Side-chain substitutions in an antibody Fv against a PqqD family protein

The target was a PqqD family protein: MKIKKGFILKSVSDKFIVVPVGEEAVNFNGLMTLNKSGKLLFEALQQESTIESLTELVMEKYEIDQRTAKLDVESFVKKLKDKQIIE

The starting antibody Fv, numbered sequentially along each chain: VH: QVQLVQSGAEVKKPGSSVKVSCKASGGNFNYFLISWVRQAPGQGLEWMGWILPINPYKNYAQKFQGRVIITADESSNTAYMELNSLKSEDTAVYYCAKLEDLEGPPRSLFVELILLIWGQGTMVTVSS VL: DIVLTQTPLSLPVSLGDQASISCRSSQSLLDSDGDTYLHWYLQKPGQSPKLLIYKVSNRFSGVPDRFSGSGSGTDFTLKISRVEAEDLGVYFCSQSTDFLRYTFGAGTKLELK

Backbone model:
């Protein structure tokens, strides 16, 4: 799974806004805002990624157990899929 | 402390346009997510759209698409809402409001923004 | 569009009464992130709306503990354990589930009998 072309991050103070560009600017009618941890995963998803690779990334950056990290990653990925931001 | 101060009341004829201003203070305007909400007399609240000035990036409610223009002027820290082709049913108080993150969720990777800081409202009356 | 239906539209009370206001959504407000984006505002006469409760049950800073919110999915309730004169006004539920594209309930007027 990978972020669709046409979605970029803009830094806004301490937050990060997912902005549609190009063809996605016509089709995507919304606003999504990420914190620093969400930015980390969004940037990783610029390359082909799996739930497992994203979970390892979160565990590496934060001192949390695998189960918690996996639930957080699954929730994040589900929201991106539901909003049609990843393919 | 963020404050939003709106322009004064206006009386307009049907078919004309109105442009309401919303001057922000107490922070960095380019990072303010400003929403416009109206309230007809004795009625509920109706969201019209929002703008993020820095990009700018904006979104309109479907009901107002094609009639509303939301803009921002970074040099004056002012957002504007222009409503065209006015009808008597557009008589309302028009509010600007800043979306604010109240508390970052401990494990959420998303920021949810809440309509927290409201301007005082601008009465727009449309009558012949 | 997500439609919010409030009941009652008018709620006459005596000071000291318990009050309960319902908000029903046309679809679930539970987001895929696990949070539920239903909020409550109070608008006193001649004033802008003020945030009371965000995300179902979280009281905004300075809101007295006599206000409580509850519910899930499509059904939500705001309760006031003992109504005071400063609580009179119109209560709105709102939702921000779909990309901050807000919709609001029609309002419930809390007024003296």
């Amino acid at each position: 799974m990978k972020i669709k072309k046409g979605f970029i991050l803009k830094s806004v103070s301490d937050k990060f806004i997912v902005v549609p560009v190009g063809e996605e600017a016509v089709n995507f009618n919304g606003l999504m805002t990420l914190n620093k941890s969400g930015k980390l995963l969004f940037e990783a998803l610029q390359q082909e990624s799996t739930i497992e690779s994203l979970t390892e990334l979160v565990m590496e950056k934060y001192e949390i157990d695998q189960r918690t990290a996996k639930l957080d990653v699954e929730s994040f990925v589900k929201k991106l899929k539901d909003k049609q931001i990843i393919e | 402390q963020v404050q939003l101060v709106q322009s004064g009341a206006e009386v307009k004829k049907p078919g004309s346009s109105v442009k309401v201003s919303c001057k922000a203070s107490g922070g960095n305007f380019n990072y303010f997510l400003i929403s416009w909400v109206r309230q007809a007399p004795g009625q509920g609240l109706e969201w019209m759209g929002w703008i993020l000035p820095i990009n700018p990036y904006k979104n309109y409610a479907q009901k107002f698409q094609g009639r509303v223009i939301i803009t921002a002027d970074e040099s004056s820290n002012t957002a504007y809402m222009e409503l065209n082709s006015l009808k008597s049913e557009d008589t309302a108080v028009y509010y600007c409001a800043k979306l604010e993150d109240l508390e970052g969720p401990p494990r959420s990777l998303f920021v949810e923004l809440i309509l927290l800081i409201w301007g005082q409202g601008t009465m727009v009356t449309v009558s012949s | 569009d997500i439609v919010l239906t409030q009941t009652p539209l008018s709620l006459p009370v005596s000071l000291g009464d318990q009050a309960s206001i319902s908000c029903r959504s046309s679809q679930s407000l539970l987001d895929s992130d696990g949070d539920t984006y239903l909020h409550w505002y109070l608008q006193k006469p001649g004033q802008s709306p003020k945030l009371l409760i965000y995300k179902v049950s979280n009281r905004f800073s300075g809101v007295p503990d006599r206000f409580s919110g509850s519910g899930s999915g499509t059904d939500f309730t705001l309760k006031i354990s003992r109504v005071e004169a400063e609580d009179l006004g119109v209560y709105f539920c709102s939702q921000s589930t779909d990309f901050l594209r807000y919709t609001f309930g029609a309002g419930t007027k809390l007024e003296l009998k």

All structures and changes in binding described here were predicted by computation, and none was measured.

The first variant, heavy-chain V111I in CDR-H3, left predicted affinity essentially unchanged. Like valine, isoleucine lay against target K15, T33, L34 and N35 and made a backbone hydrogen bond with T33. A salt bridge formed between heavy-chain D101 and target K15, while heavy-chain L52 lost touch with target I17. The extra carbon appeared to be merely tolerated, and the starting design remained the baseline.

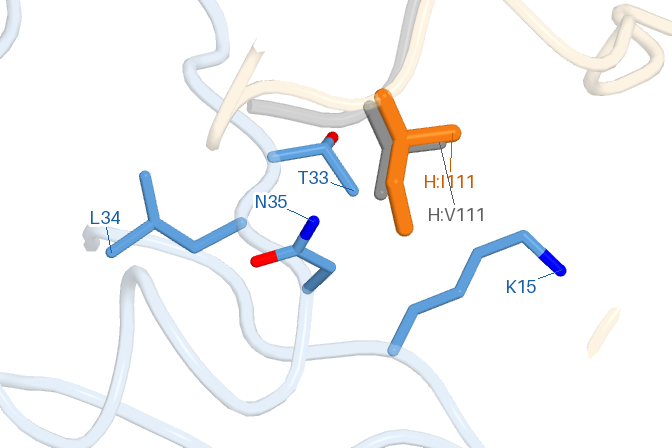
Heavy-chain V111I beside target K15, T33, L34 and N35, with the old side chain in gray, the new one in orange and target residues in blue. In every panel, a dashed line is a polar contact in that particular model; a bond that most other predictions lack is treated as absent in the text.

Heavy-chain V111Y underperformed in silico. The variant could not be placed reliably on the target, so its contacts are unknown. A site that accepted two branched aliphatic residues may have lacked room for an aromatic ring. Valine stayed.

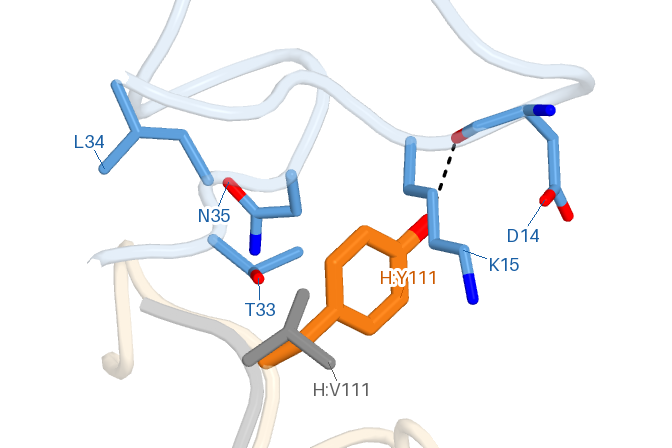
Heavy-chain V111Y with target D14, K15, T33, L34 and N35.

With light-chain F99N, in CDR-L3, predicted affinity increased. Phenylalanine had rested against the target's F28, G30 and L31 loop residues and against M32 and K83. Asparagine gave up the M32 contact but hydrogen-bonded to K83 and to the backbone of N29, while its own backbone bonded with that of L31. The loop's exposed polar groups probably suited an amide better than a ring unable to make such bonds. This variant became the baseline.

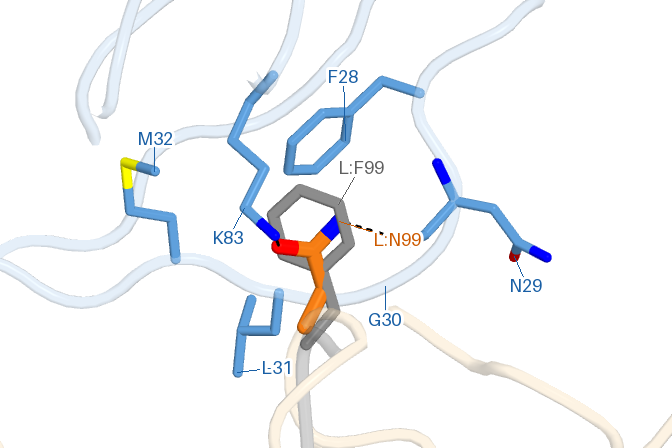
Light-chain F99N with target F28, N29, G30, L31, M32 and K83.

Heavy-chain L113N, in CDR-H3, had a strongly negative predicted effect. Leucine had only grazed target T33, and the variant gave no dependable model of the complex. So slight a contact does not explain the loss, though leucine may have supported the shape of the antibody's own loop. The substitution was dropped.

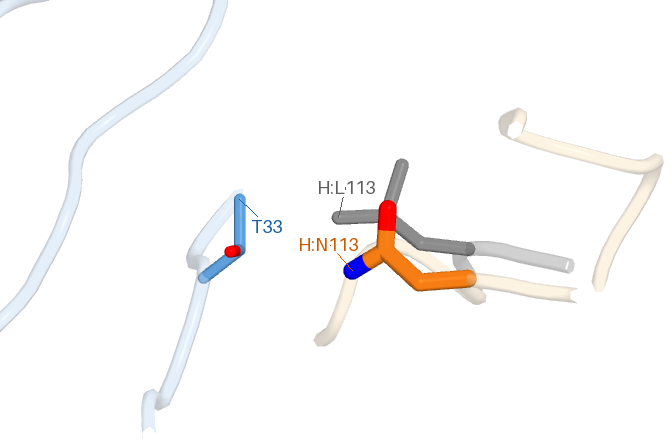
Heavy-chain L113N near target T33.

Heavy-chain Y31H, in CDR-H1, outperformed the baseline in silico. Tyrosine had leaned on target V12 and S13 without hydrogen bonding. Histidine kept the V12 contact and bonded to both the side chain and the backbone of S13. Its smaller, nitrogen-bearing ring seemed a better partner for this polar spot, even though heavy-chain D101 now lay near the like-charged target D14. H31 joined light-chain N99 in the baseline.

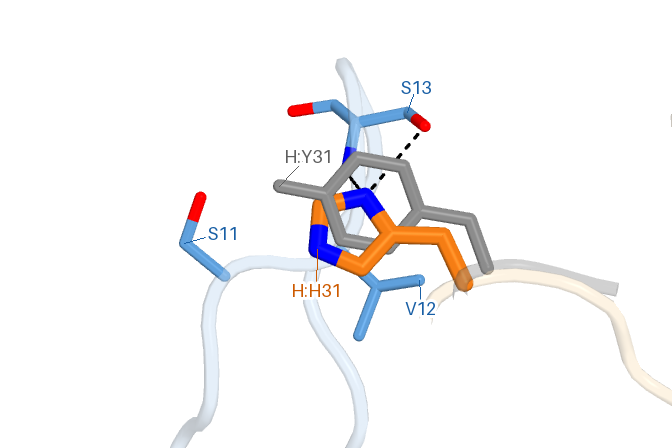
Heavy-chain Y31H with target S11, V12 and S13.

The predicted effect of heavy-chain P106H, in CDR-H3, was neutral. Neither residue made a consistent contact with the target, so histidine's polar ring apparently found no partner here. Proline was retained.

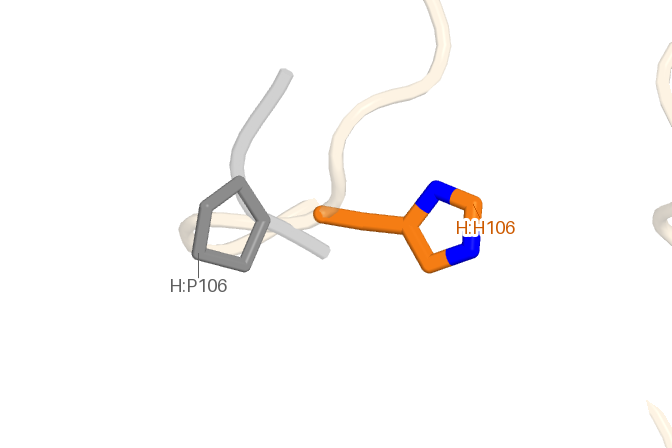
Heavy-chain P106H, with no target residue close enough to be drawn.

Heavy-chain L33G, in CDR-H1, decreased predicted affinity. Leucine had made a hydrophobic contact with target L31, which glycine could not reach. Heavy-chain H31 also lost its bond to the target S13 backbone, and heavy-chain L52 left target V12. New contacts from heavy-chain I54 and Y57 evidently did not compensate, suggesting that leucine both covered a nonpolar patch and steadied its neighbors. It was kept.

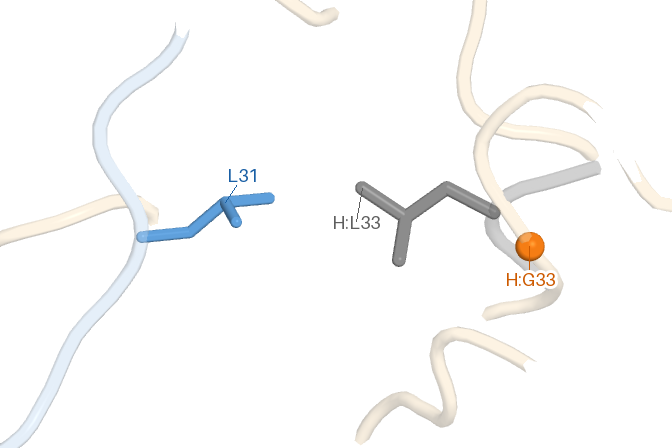
Heavy-chain L33G with target L31.

Heavy-chain R107V, in CDR-H3, performed on a par with the baseline in silico. Arginine had formed a salt bridge with target D72 in the starting model, but in this baseline it only brushed D72 and T68. Valine made no lasting contact. A charge pair that came and went between models probably contributed little, and the baseline was unchanged.

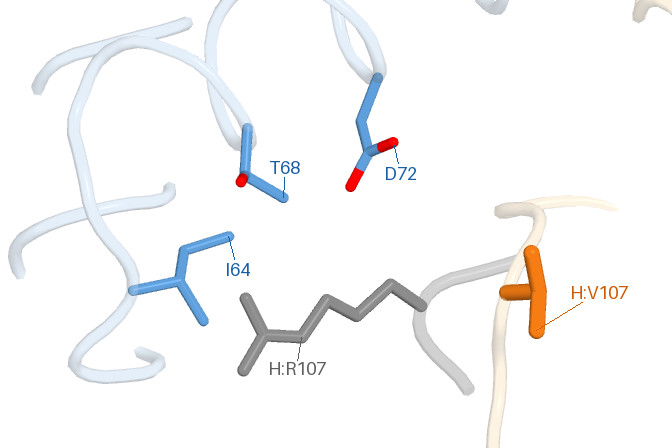
Heavy-chain R107V with target I64, T68 and D72.

Heavy-chain V111I, now tested alongside heavy-chain H31 and light-chain N99, again made no appreciable difference to predicted affinity. The contacts with target K15, T33, L34 and N35 persisted, as did the backbone bond with T33. The longer side chain reached nothing new and was not adopted.

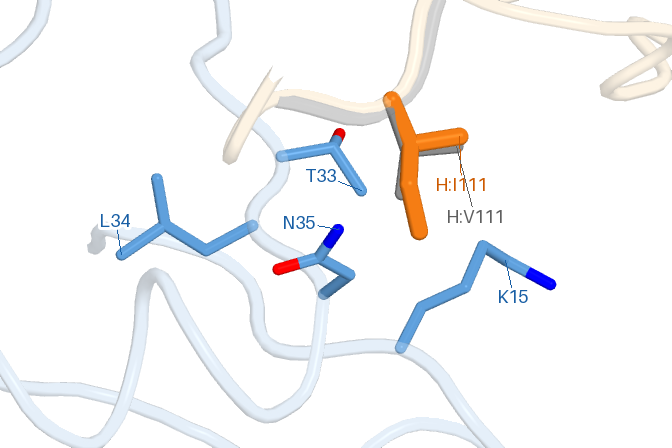
Heavy-chain V111I with target K15, T33, L34 and N35.

Predicted affinity decreased with light-chain N99T. Threonine preserved the backbone bond with target L31 but lost the hydrogen bonds to target N29 and K83, along with the F28 contact. Polarity alone thus seemed insufficient. Asparagine's amide reaches farther and can both donate and accept hydrogen bonds, which may explain its advantage over threonine and phenylalanine. N99 stayed.

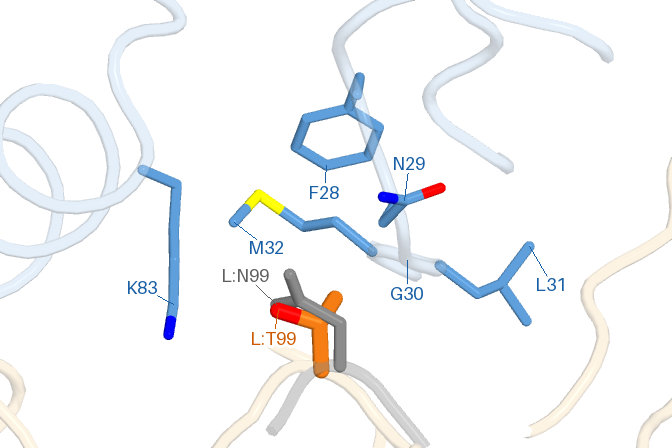
Light-chain N99T with target F28, N29, G30, L31, M32 and K83.

Light-chain D31W, in CDR-L1, underperformed by a wide margin in silico. Aspartate had formed a salt bridge with K79 on a target helix, whereas the tryptophan variant's position on the target was uncertain. Lost charge pairing, added bulk or both could have been responsible. Aspartate remained.

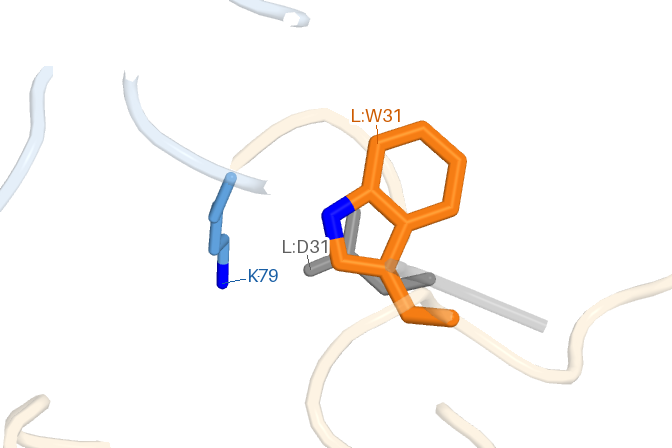
Light-chain D31W with target K79.

Next door, light-chain S32G left predicted affinity about level. Serine had touched target K78 and hydrogen-bonded to D82, while glycine only skimmed that helix. Meanwhile, target K83 gained a salt bridge with light-chain D31 and a hydrogen bond to the backbone of light-chain T97. These may have offset the loss, or serine's bond may have been worth little. The baseline kept serine.

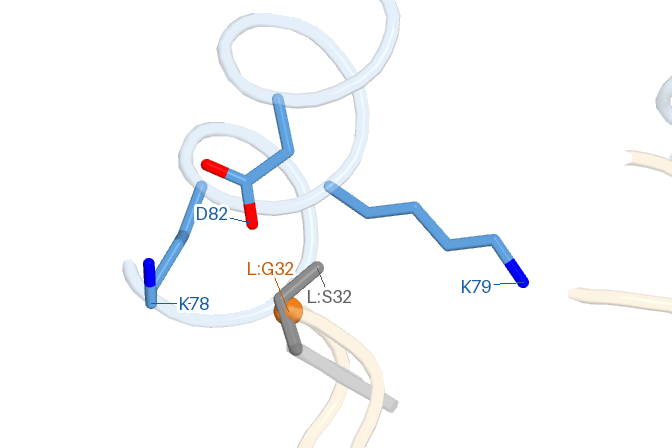
Light-chain S32G with target K78, K79 and D82.

For light-chain L100Y, in CDR-L3, the predicted effect was negative. Both residues contacted target L31, so the larger ring gained no new partner. Heavy-chain N59 shifted its hydrogen bond from the side chain to the backbone of target N29, and light-chain D31 fitted less closely against target K79. Tyrosine may have nudged its surroundings, though the contacts offered no clear cause. Leucine was retained.

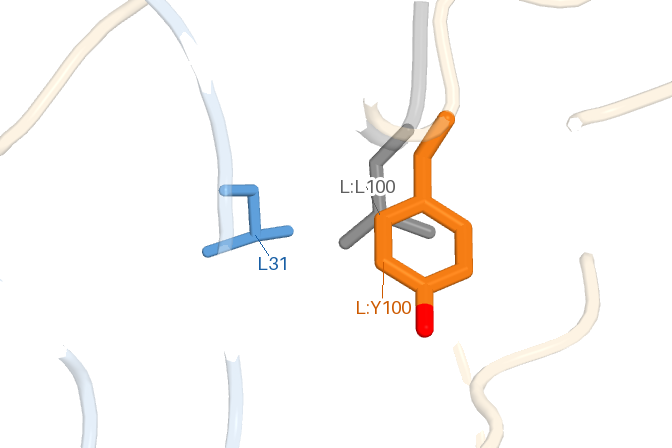
Light-chain L100Y with target L31.

Heavy-chain L109G, in CDR-H3, produced a large increase in predicted affinity. Leucine had lain against target helix residues S37, G38 and F76. Glycine gave up that packing, kept the backbone bond with target N35 and added one to S37. The backbone of heavy-chain P106 now bonded to both N35 and S37, heavy-chain S108 lost its bond to N35, and heavy-chain F110 reached target L80. Removing the side chain probably let the loop settle closer or adopt a shape more accessible to glycine. This variant became the baseline.

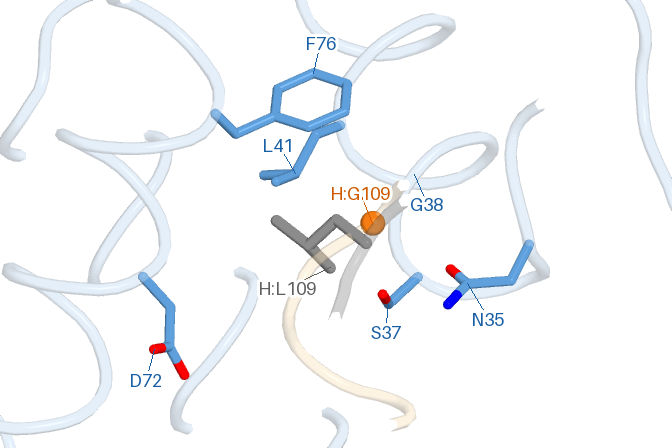
Heavy-chain L109G with target N35, S37, G38, L41, D72 and F76.

Heavy-chain G109A decreased predicted affinity. Alanine kept the backbone bond with target N35 and touched F76, as leucine had, but lost the bond to S37. The other hydrogen bond to N35 passed from heavy-chain P106 back to S108. Even a methyl group appeared to push the loop partway toward its earlier arrangement, so glycine stayed.

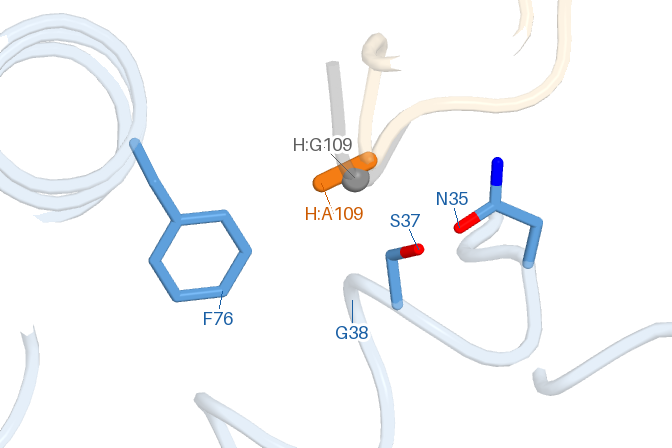
Heavy-chain G109A with target N35, S37, G38 and F76.

The best design combined heavy-chain Y31H + L109G with light-chain F99N. It far outperformed the starting antibody in silico, and its interface was modelled with confidence.

Its sequence was: VH: QVQLVQSGAEVKKPGSSVKVSCKASGGNFNHFLISWVRQAPGQGLEWMGWILPINPYKNYAQKFQGRVIITADESSNTAYMELNSLKSEDTAVYYCAKLEDLEGPPRSGFVELILLIWGQGTMVTVSS VL: DIVLTQTPLSLPVSLGDQASISCRSSQSLLDSDGDTYLHWYLQKPGQSPKLLIYKVSNRFSGVPDRFSGSGSGTDFTLKISRVEAEDLGVYFCSQSTDNLRYTFGAGTKLELK

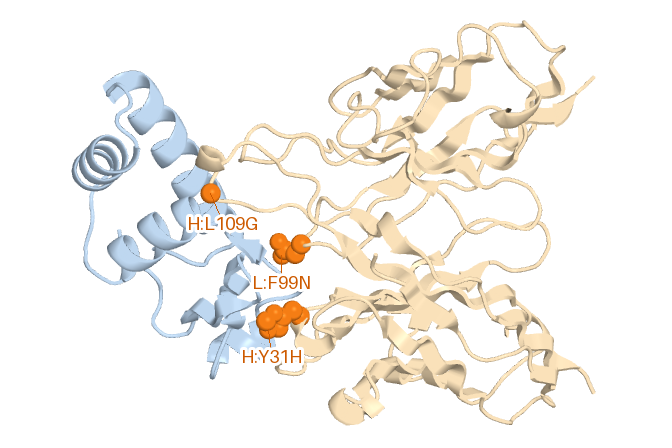
The whole final complex, with the target in pale blue, the antibody in pale orange and the side chains that differ from the start as orange spheres.

Against this target, the predictions favored a CDR-H3 that hydrogen-bonds through its backbone to target T33, N35 and S37, with glycine at heavy-chain 109 and valine or isoleucine at 111. Between them, heavy-chain F110 filled a largely hydrophobic site formed by target M32, L34, F76, K79 and L80, although it was never varied. Polar spots favored well-matched polar side chains: histidine at heavy-chain 31 for target S13, and asparagine at light-chain 99 for target N29 and K83. Target L31 was best served by the leucines at heavy-chain 33 and light-chain 100, and target K79 by aspartate at light-chain 31, with the untested light-chain D33 adding a second salt bridge.

The predictions disfavored bulky aromatics at heavy-chain 111 and light-chain 31 and 100, either side chain tried at heavy-chain 109, glycine at heavy-chain 33, and threonine at light-chain 99. They also favored keeping heavy-chain L113 despite its minimal contact with the target. The substitutions tried at heavy-chain 106 and 107 and light-chain 32 made little predicted difference.